The target is a CARD domain-containing protein from Percomorphaceae.

Target sequence: ICCQLLRRVLRFIQSISGPVLSSLLDKLLEKKVITAAEREEADTKHNKSERARCVFDTVYNKGEAAWLQMTKFLREEDPFLCKHLGIETE

Starting binder: SKQEVEAAKLRIVDKSNAMMAKAKTAEDVIAVGRVFYRDMLKLVSDPGYRREMERYFQQFKRKVRGSNDLDEMMMIFVNFALDLIVTVDASQ

Structure prediction before any mutation:
Amino acid sequence: ICCQLLRRVLRFIQSISGPVLSSLLDKLLEKKVITAAEREEADTKHNKSERARCVFDTVYNKGEAAWLQMTKFLREEDPFLCKHLGIETE
Amino acid sequence: SKQEVEAAKLRIVDKSNAMMAKAKTAEDVIAVGRVFYRDMLKLVSDPGYRREMERYFQQFKRKVRGSNDLDEMMMIFVNFALDLIVTVDASQ
């Protein structure tokens, strides 16, 4: 079960483009899923993989509701990425 | 090539998933982590990044040995694996 999480995060890191990641951060901040401080921390990461990991860590630590909000935004922004990752909500 | 490294990372993760499904003890989890570490290390030639990966592996072992909960140990492994994945990516 935990190892399915690892696979999902790897695919997220591998597949998300820089522009899509930036749009995701904008949306998460707009919907108050993350704070301005959390957005700023993510922005300090120059490497895309590190930035994507930072976003994942932030959202995961906030719990299921935050995770569902993130997957909703990904489905809207990049439906092929969401399907590819196996991230689904009802 | 980048495509080859990405495929290797996914294959290494899938191998670790299969091994972790059979893990029952702290030492089982550490054995999975050791295989993951050795496989990921093959993707990195730079000594600095390789030393960083070794530091992550030593920390991982200490954290797993300090835990009494198998679910916690598995999350310790996930965080360790992500540290290595990010380090491999930075080294490329």

All structures and effects described here come from a structural model, and though plausible, they remain untested predictions.

## Two aspartates

What happens when D83E/D89E lengthens two acidic side chains on binder helix 4? Predicted binding is much weaker. D83 forms a salt bridge with target R53 and D89 hydrogen-bonds to target S49, but the mutant cannot be placed reliably. Since the charges are preserved, length may matter at one or both positions.

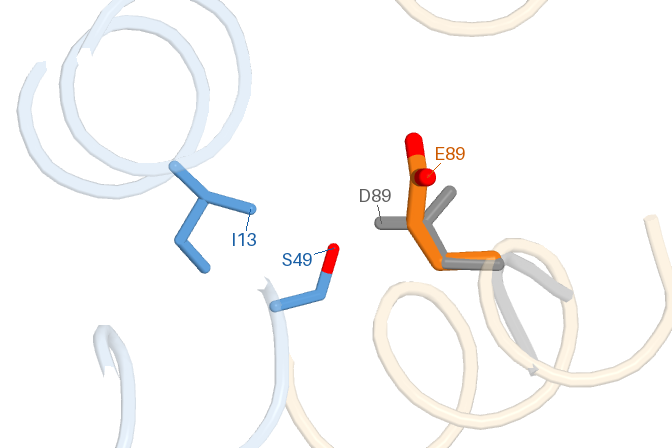
D89E overlaid on the earlier pose near target I13 and S49, with the old side chain gray, the new one orange and target residues blue. Each close-up shows one of several predicted models, with close polar atoms joined by dashes; only those that persist from model to model count as bonds in the text.

## Positions 85 and 89

How does I85V/D89N fare? Predicted affinity is lower. V85 still touches target L10, and N89 keeps the hydrogen bond to target S49 but loses the packing there. Either the smaller hydrophobe or the neutral amide could be responsible.

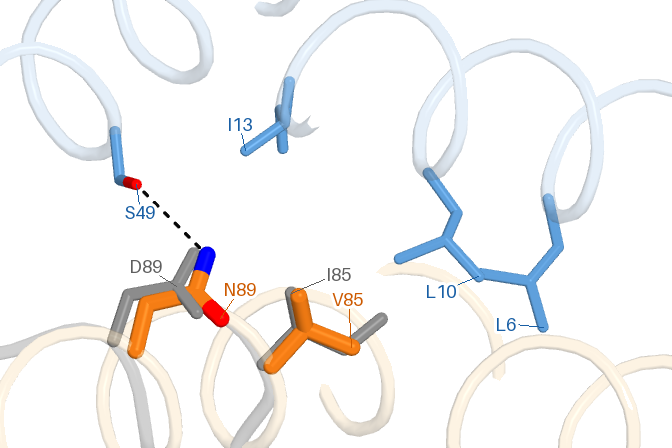
I85V/D89N beside target L6, L10, I13 and S49.

## Position 6

What does shortening an acid on helix 1, with E6D, do? It is predicted to boost binding, and this mutant becomes the running best. Both residues pack against target Q14 and make a backbone hydrogen bond to it, so the contacts do not explain the gain.

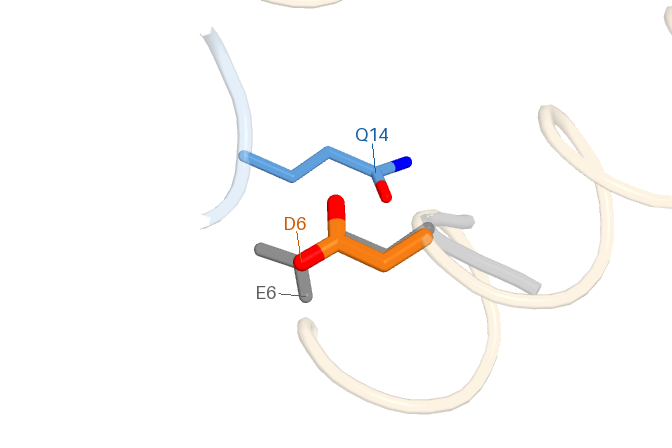
E6D beside target Q14.

## Near the N-terminus

Does reversing a charge with K2D matter? Predicted binding is about the same, and the substitution is not kept. K2 only grazes target Q14 and D2 has no lasting contact, suggesting that this position contributes little.

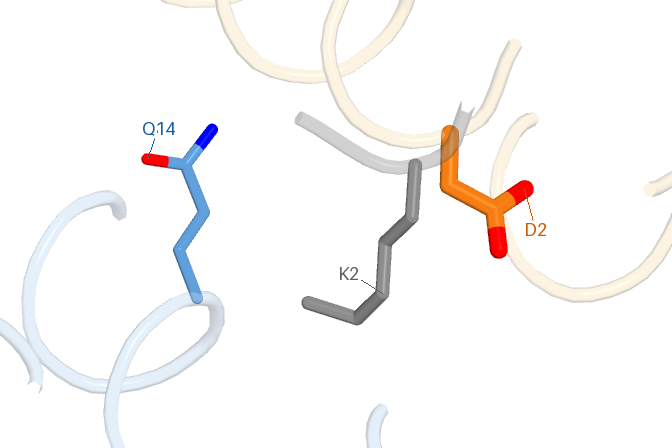
K2D near target Q14.

## Position 77

What if F77L swaps a ring on helix 4 for a branched chain? The modelled interaction gets weaker. F77 rests against target L6, a contact the smaller leucine does not maintain. Binder M20 picks up target C2, apparently without compensating.

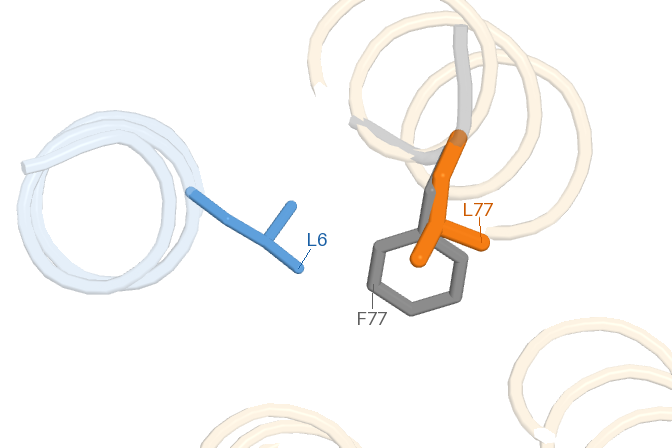
F77L near target L6.

## A ring and a proline

How does helix 4 respond to M75F/T87P? The mutant is a far poorer predicted binder, with no dependable placement. M75 had packed against target C2 and L5, while T87 had no regular partner. Proline interrupts a helix's backbone hydrogen bonds, making it a suspect even away from the interface, but the new ring could also contribute.

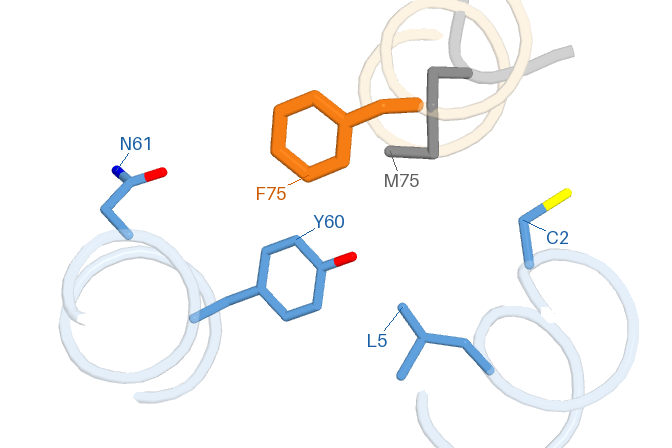
M75F with target C2, L5, Y60 and N61.

## Around target R53

What comes of L82D/V86D, two acids beside the target's R53? Predicted affinity is far lower, and the binding arrangement becomes uncertain. L82 had covered target L6, V9 and R53, and V86 had leaned on target E50 and R53. Burying charges is costly, and E50 may repel D86, likely outweighing any attraction to the arginine.

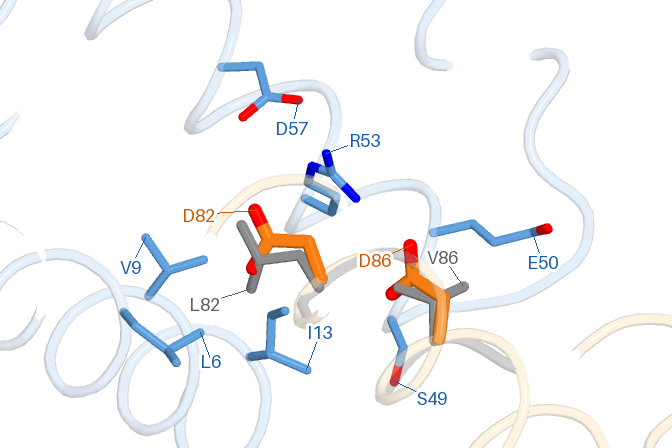
L82D/V86D overlaid on the earlier pose near target L6, V9, E50 and R53.

## One substitution on each helix

Where does D6A/F77M lead? The modelled interaction gets much weaker, with no convincing complex. The mutant replaces both the aspartate against target Q14 and the ring against target L6. F77L makes losing the ring a plausible cause, but the two effects cannot be separated.

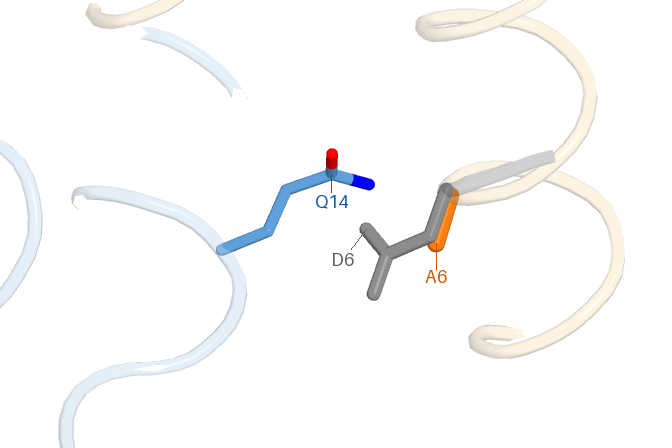
D6A beside target Q14.

## Positions 42 and 78

What is the effect of K42A/V78F? Predicted binding is stronger, and both substitutions enter the running best. V78 touched target C2 and L6, whereas F78 also reaches L5, V9 and F56, though binder M75 loses target L5 and binder F77 loosens from target L6. The ring probably fills this hydrophobic patch better. Position 42, on helix 2, stays off the interface, but its share is not isolated.

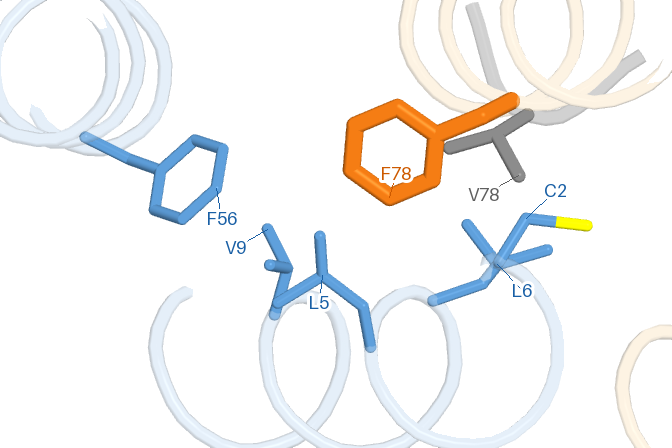
V78F among target C2, L5, L6, V9 and F56.

## Two asparagines

What happens when N17F/N79W turns both into aromatics? The pair is predicted to diminish binding sharply. F17 spreads over target C3, L6, R7 and L10 but gives up N17's hydrogen bond to the C3 backbone. W79 lies against target R53, F56, D57 and Y60, where N79 only brushed R53. Meanwhile, binder D6, K9 and L10 each lose packing, so the added bulk may displace helix 1.

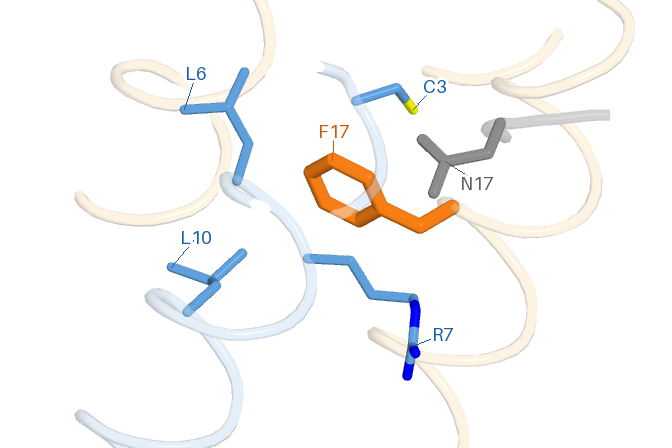
N17F with target C3, L6, R7 and L10.

## Lysine at position 10

How does L10K affect helix 1? Predicted affinity is much lower. The leucine packed against target R7 and L10, but the lysine meets target Q14 instead, and binder V13 loses target R7. Repulsion from the target's R7 and R11 is a reasonable explanation.

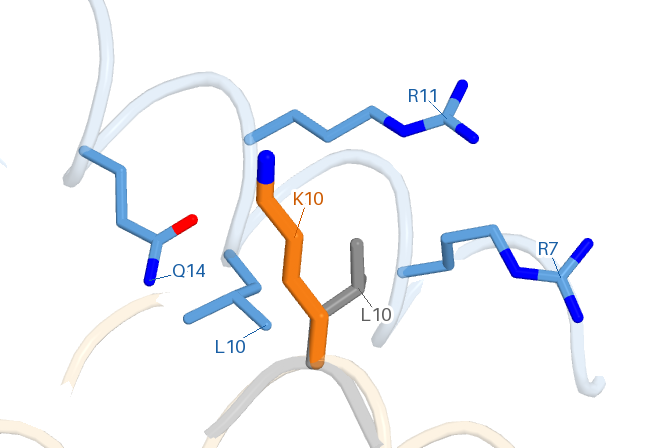
L10K near target R7, L10, R11 and Q14.

## Positions 10 and 89

And L10F/D89Q? This mutant is a much poorer predicted binder. F10 keeps the leucine's partners and touches target R11, while Q89 retains the hydrogen bond to target S49 and adds target Q14. Binder K9 now hydrogen-bonds to Q14, but D6 no longer does, and binder V13 loses target L10. Either larger side chain may disturb the fit.

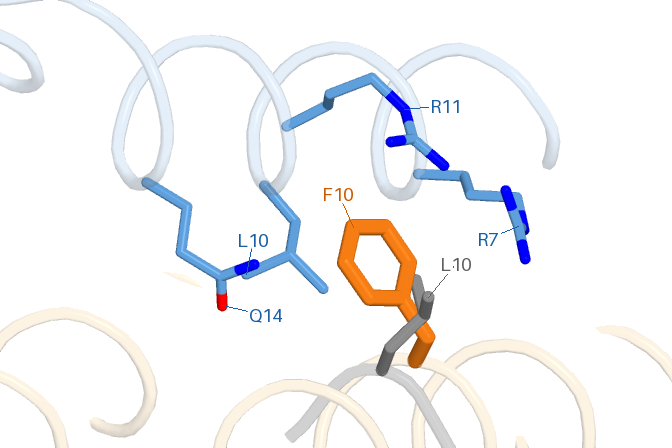
L10F with target R7, L10, R11 and Q14.

## Moving a lysine

What follows when K9Q/A90K removes a lysine from helix 1 and adds one to helix 4? The modelled interaction gets stronger, and the pair joins the running best. Q9 packs against target L10 as K9 did, K90 settles against target N47, which A90 hardly reached, and binder L82 gains target F56. Less positive charge near the target's arginines, the longer reach at 90, or both may help.

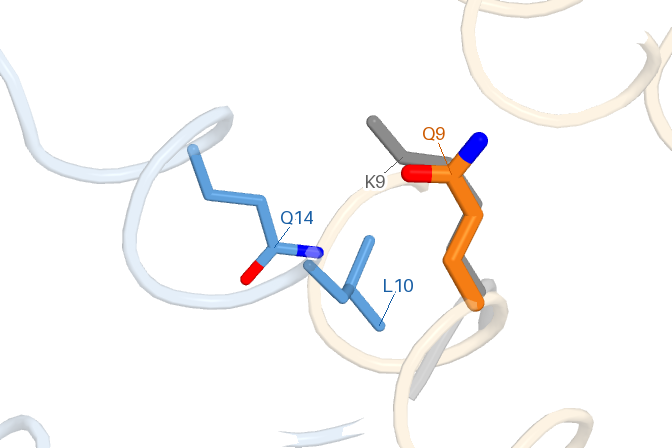
K9Q beside target L10 and Q14.

## Beta-branched side chains

How does F77I/L82V perform? Predicted binding is far weaker. F77 was by now only skimming target L6, and I77 makes no sustained contact. V82 keeps target R53 but loses L6, V9 and F56, and binder F78 also leaves F56. This points toward position 82, although both new residues are less suited to helices.

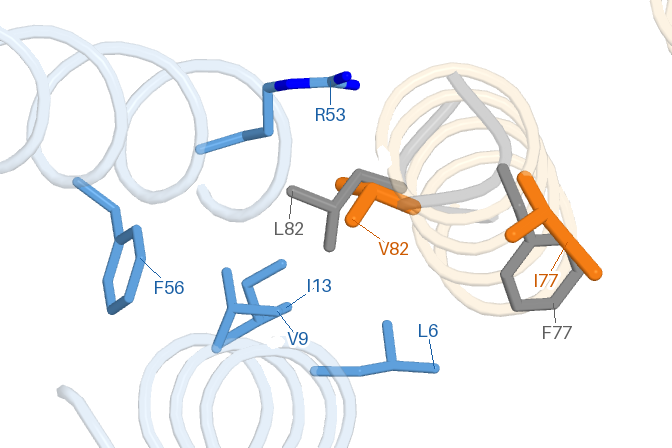
F77I/L82V near target L6, V9, I13, R53 and F56.

## Alanine at position 10

What does trimming a side chain with L10A do? Predicted affinity is essentially unchanged, and the running best keeps leucine. L10 packed against target R7, L10 and R11, while alanine just brushes R7 and L10, and binder M20 gains target C3. The leucine's packing seems dispensable, suggesting that L10K suffers from what lysine introduces.

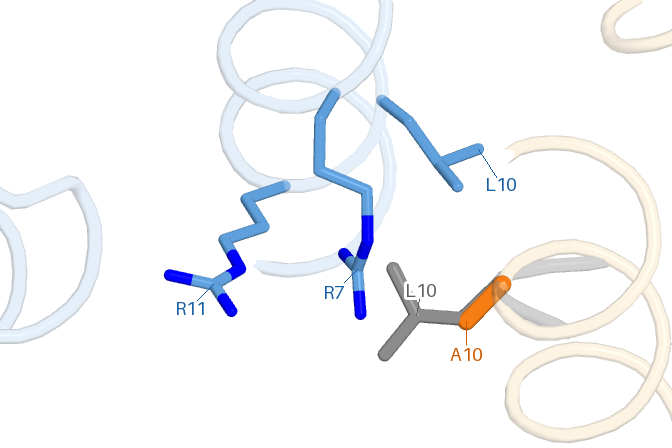
L10A near target R7, L10 and R11.

## Two tryptophans

What does D14W/N17W bring to helix 1? It is predicted to diminish binding greatly, leaving no trustworthy placement. D14's salt bridge with target R7 and N17's hydrogen bond to the target C3 backbone are both traded for large rings. Lost polar pairing, crowding or both may be responsible.

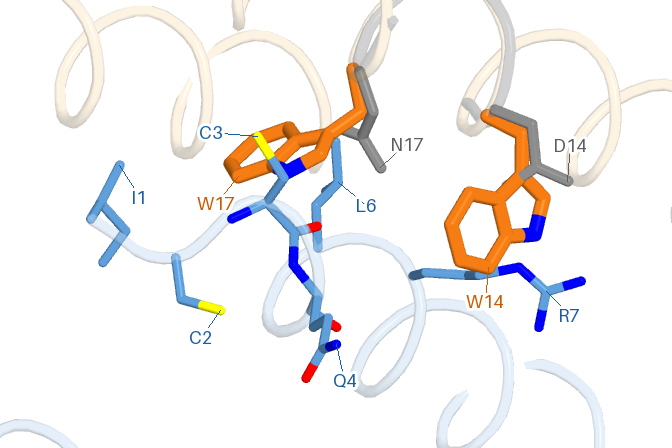
D14W/N17W overlaid on the earlier pose near target C3, L6 and R7.

## The resulting design

The best design overall carries E6D/K9Q/K42A/V78F/A90K. It is a far better predicted binder than the start, with a confidently modelled interface.

Final sequence: SKQEVDAAQLRIVDKSNAMMAKAKTAEDVIAVGRVFYRDMLALVSDPGYRREMERYFQQFKRKVRGSNDLDEMMMIFFNFALDLIVTVDKSQ

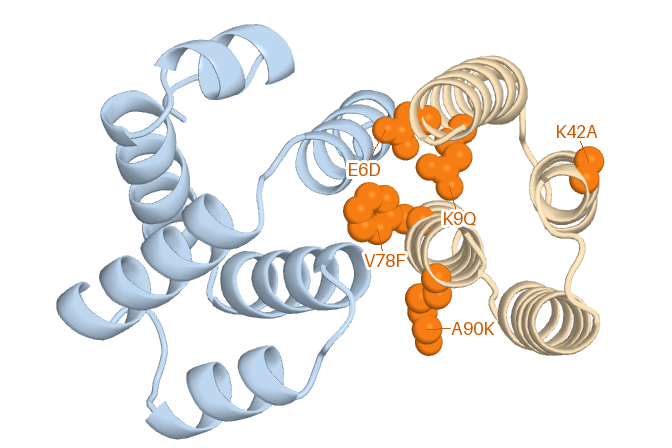
The final complex, with the target pale blue, the binder pale orange and side chains that differ from the start as orange spheres.

## What this target wants

The predictions favor a hydrophobic center on binder helices 1 and 4. F78 and L82 together cover target L5, L6, V9 and F56, while binder V13, A81 and I85 meet target L6 or L10 and binder V86 rests on target E50 and R53. Phenylalanine is preferred to leucine at binder position 77, at least before F78 arrives.

Around that center, the model favors short polar binder residues: D6 at target Q14, D14 at R7, N17 at the C3 backbone, D83 at R53 and D89 at S49. Binder Q9 and K90 are favored as a pair, and position 10 accepts leucine or alanine.

The predictions argue against lysine at binder position 10, acids at 82 and 86, valine at 82, proline in helix 4, and bulkier replacements for the polar residues. Apart from L10K, these warnings come from paired substitutions, so individual blame is uncertain. Extra contacts alone do not ensure stronger predicted binding, particularly when existing hydrogen bonds are lost.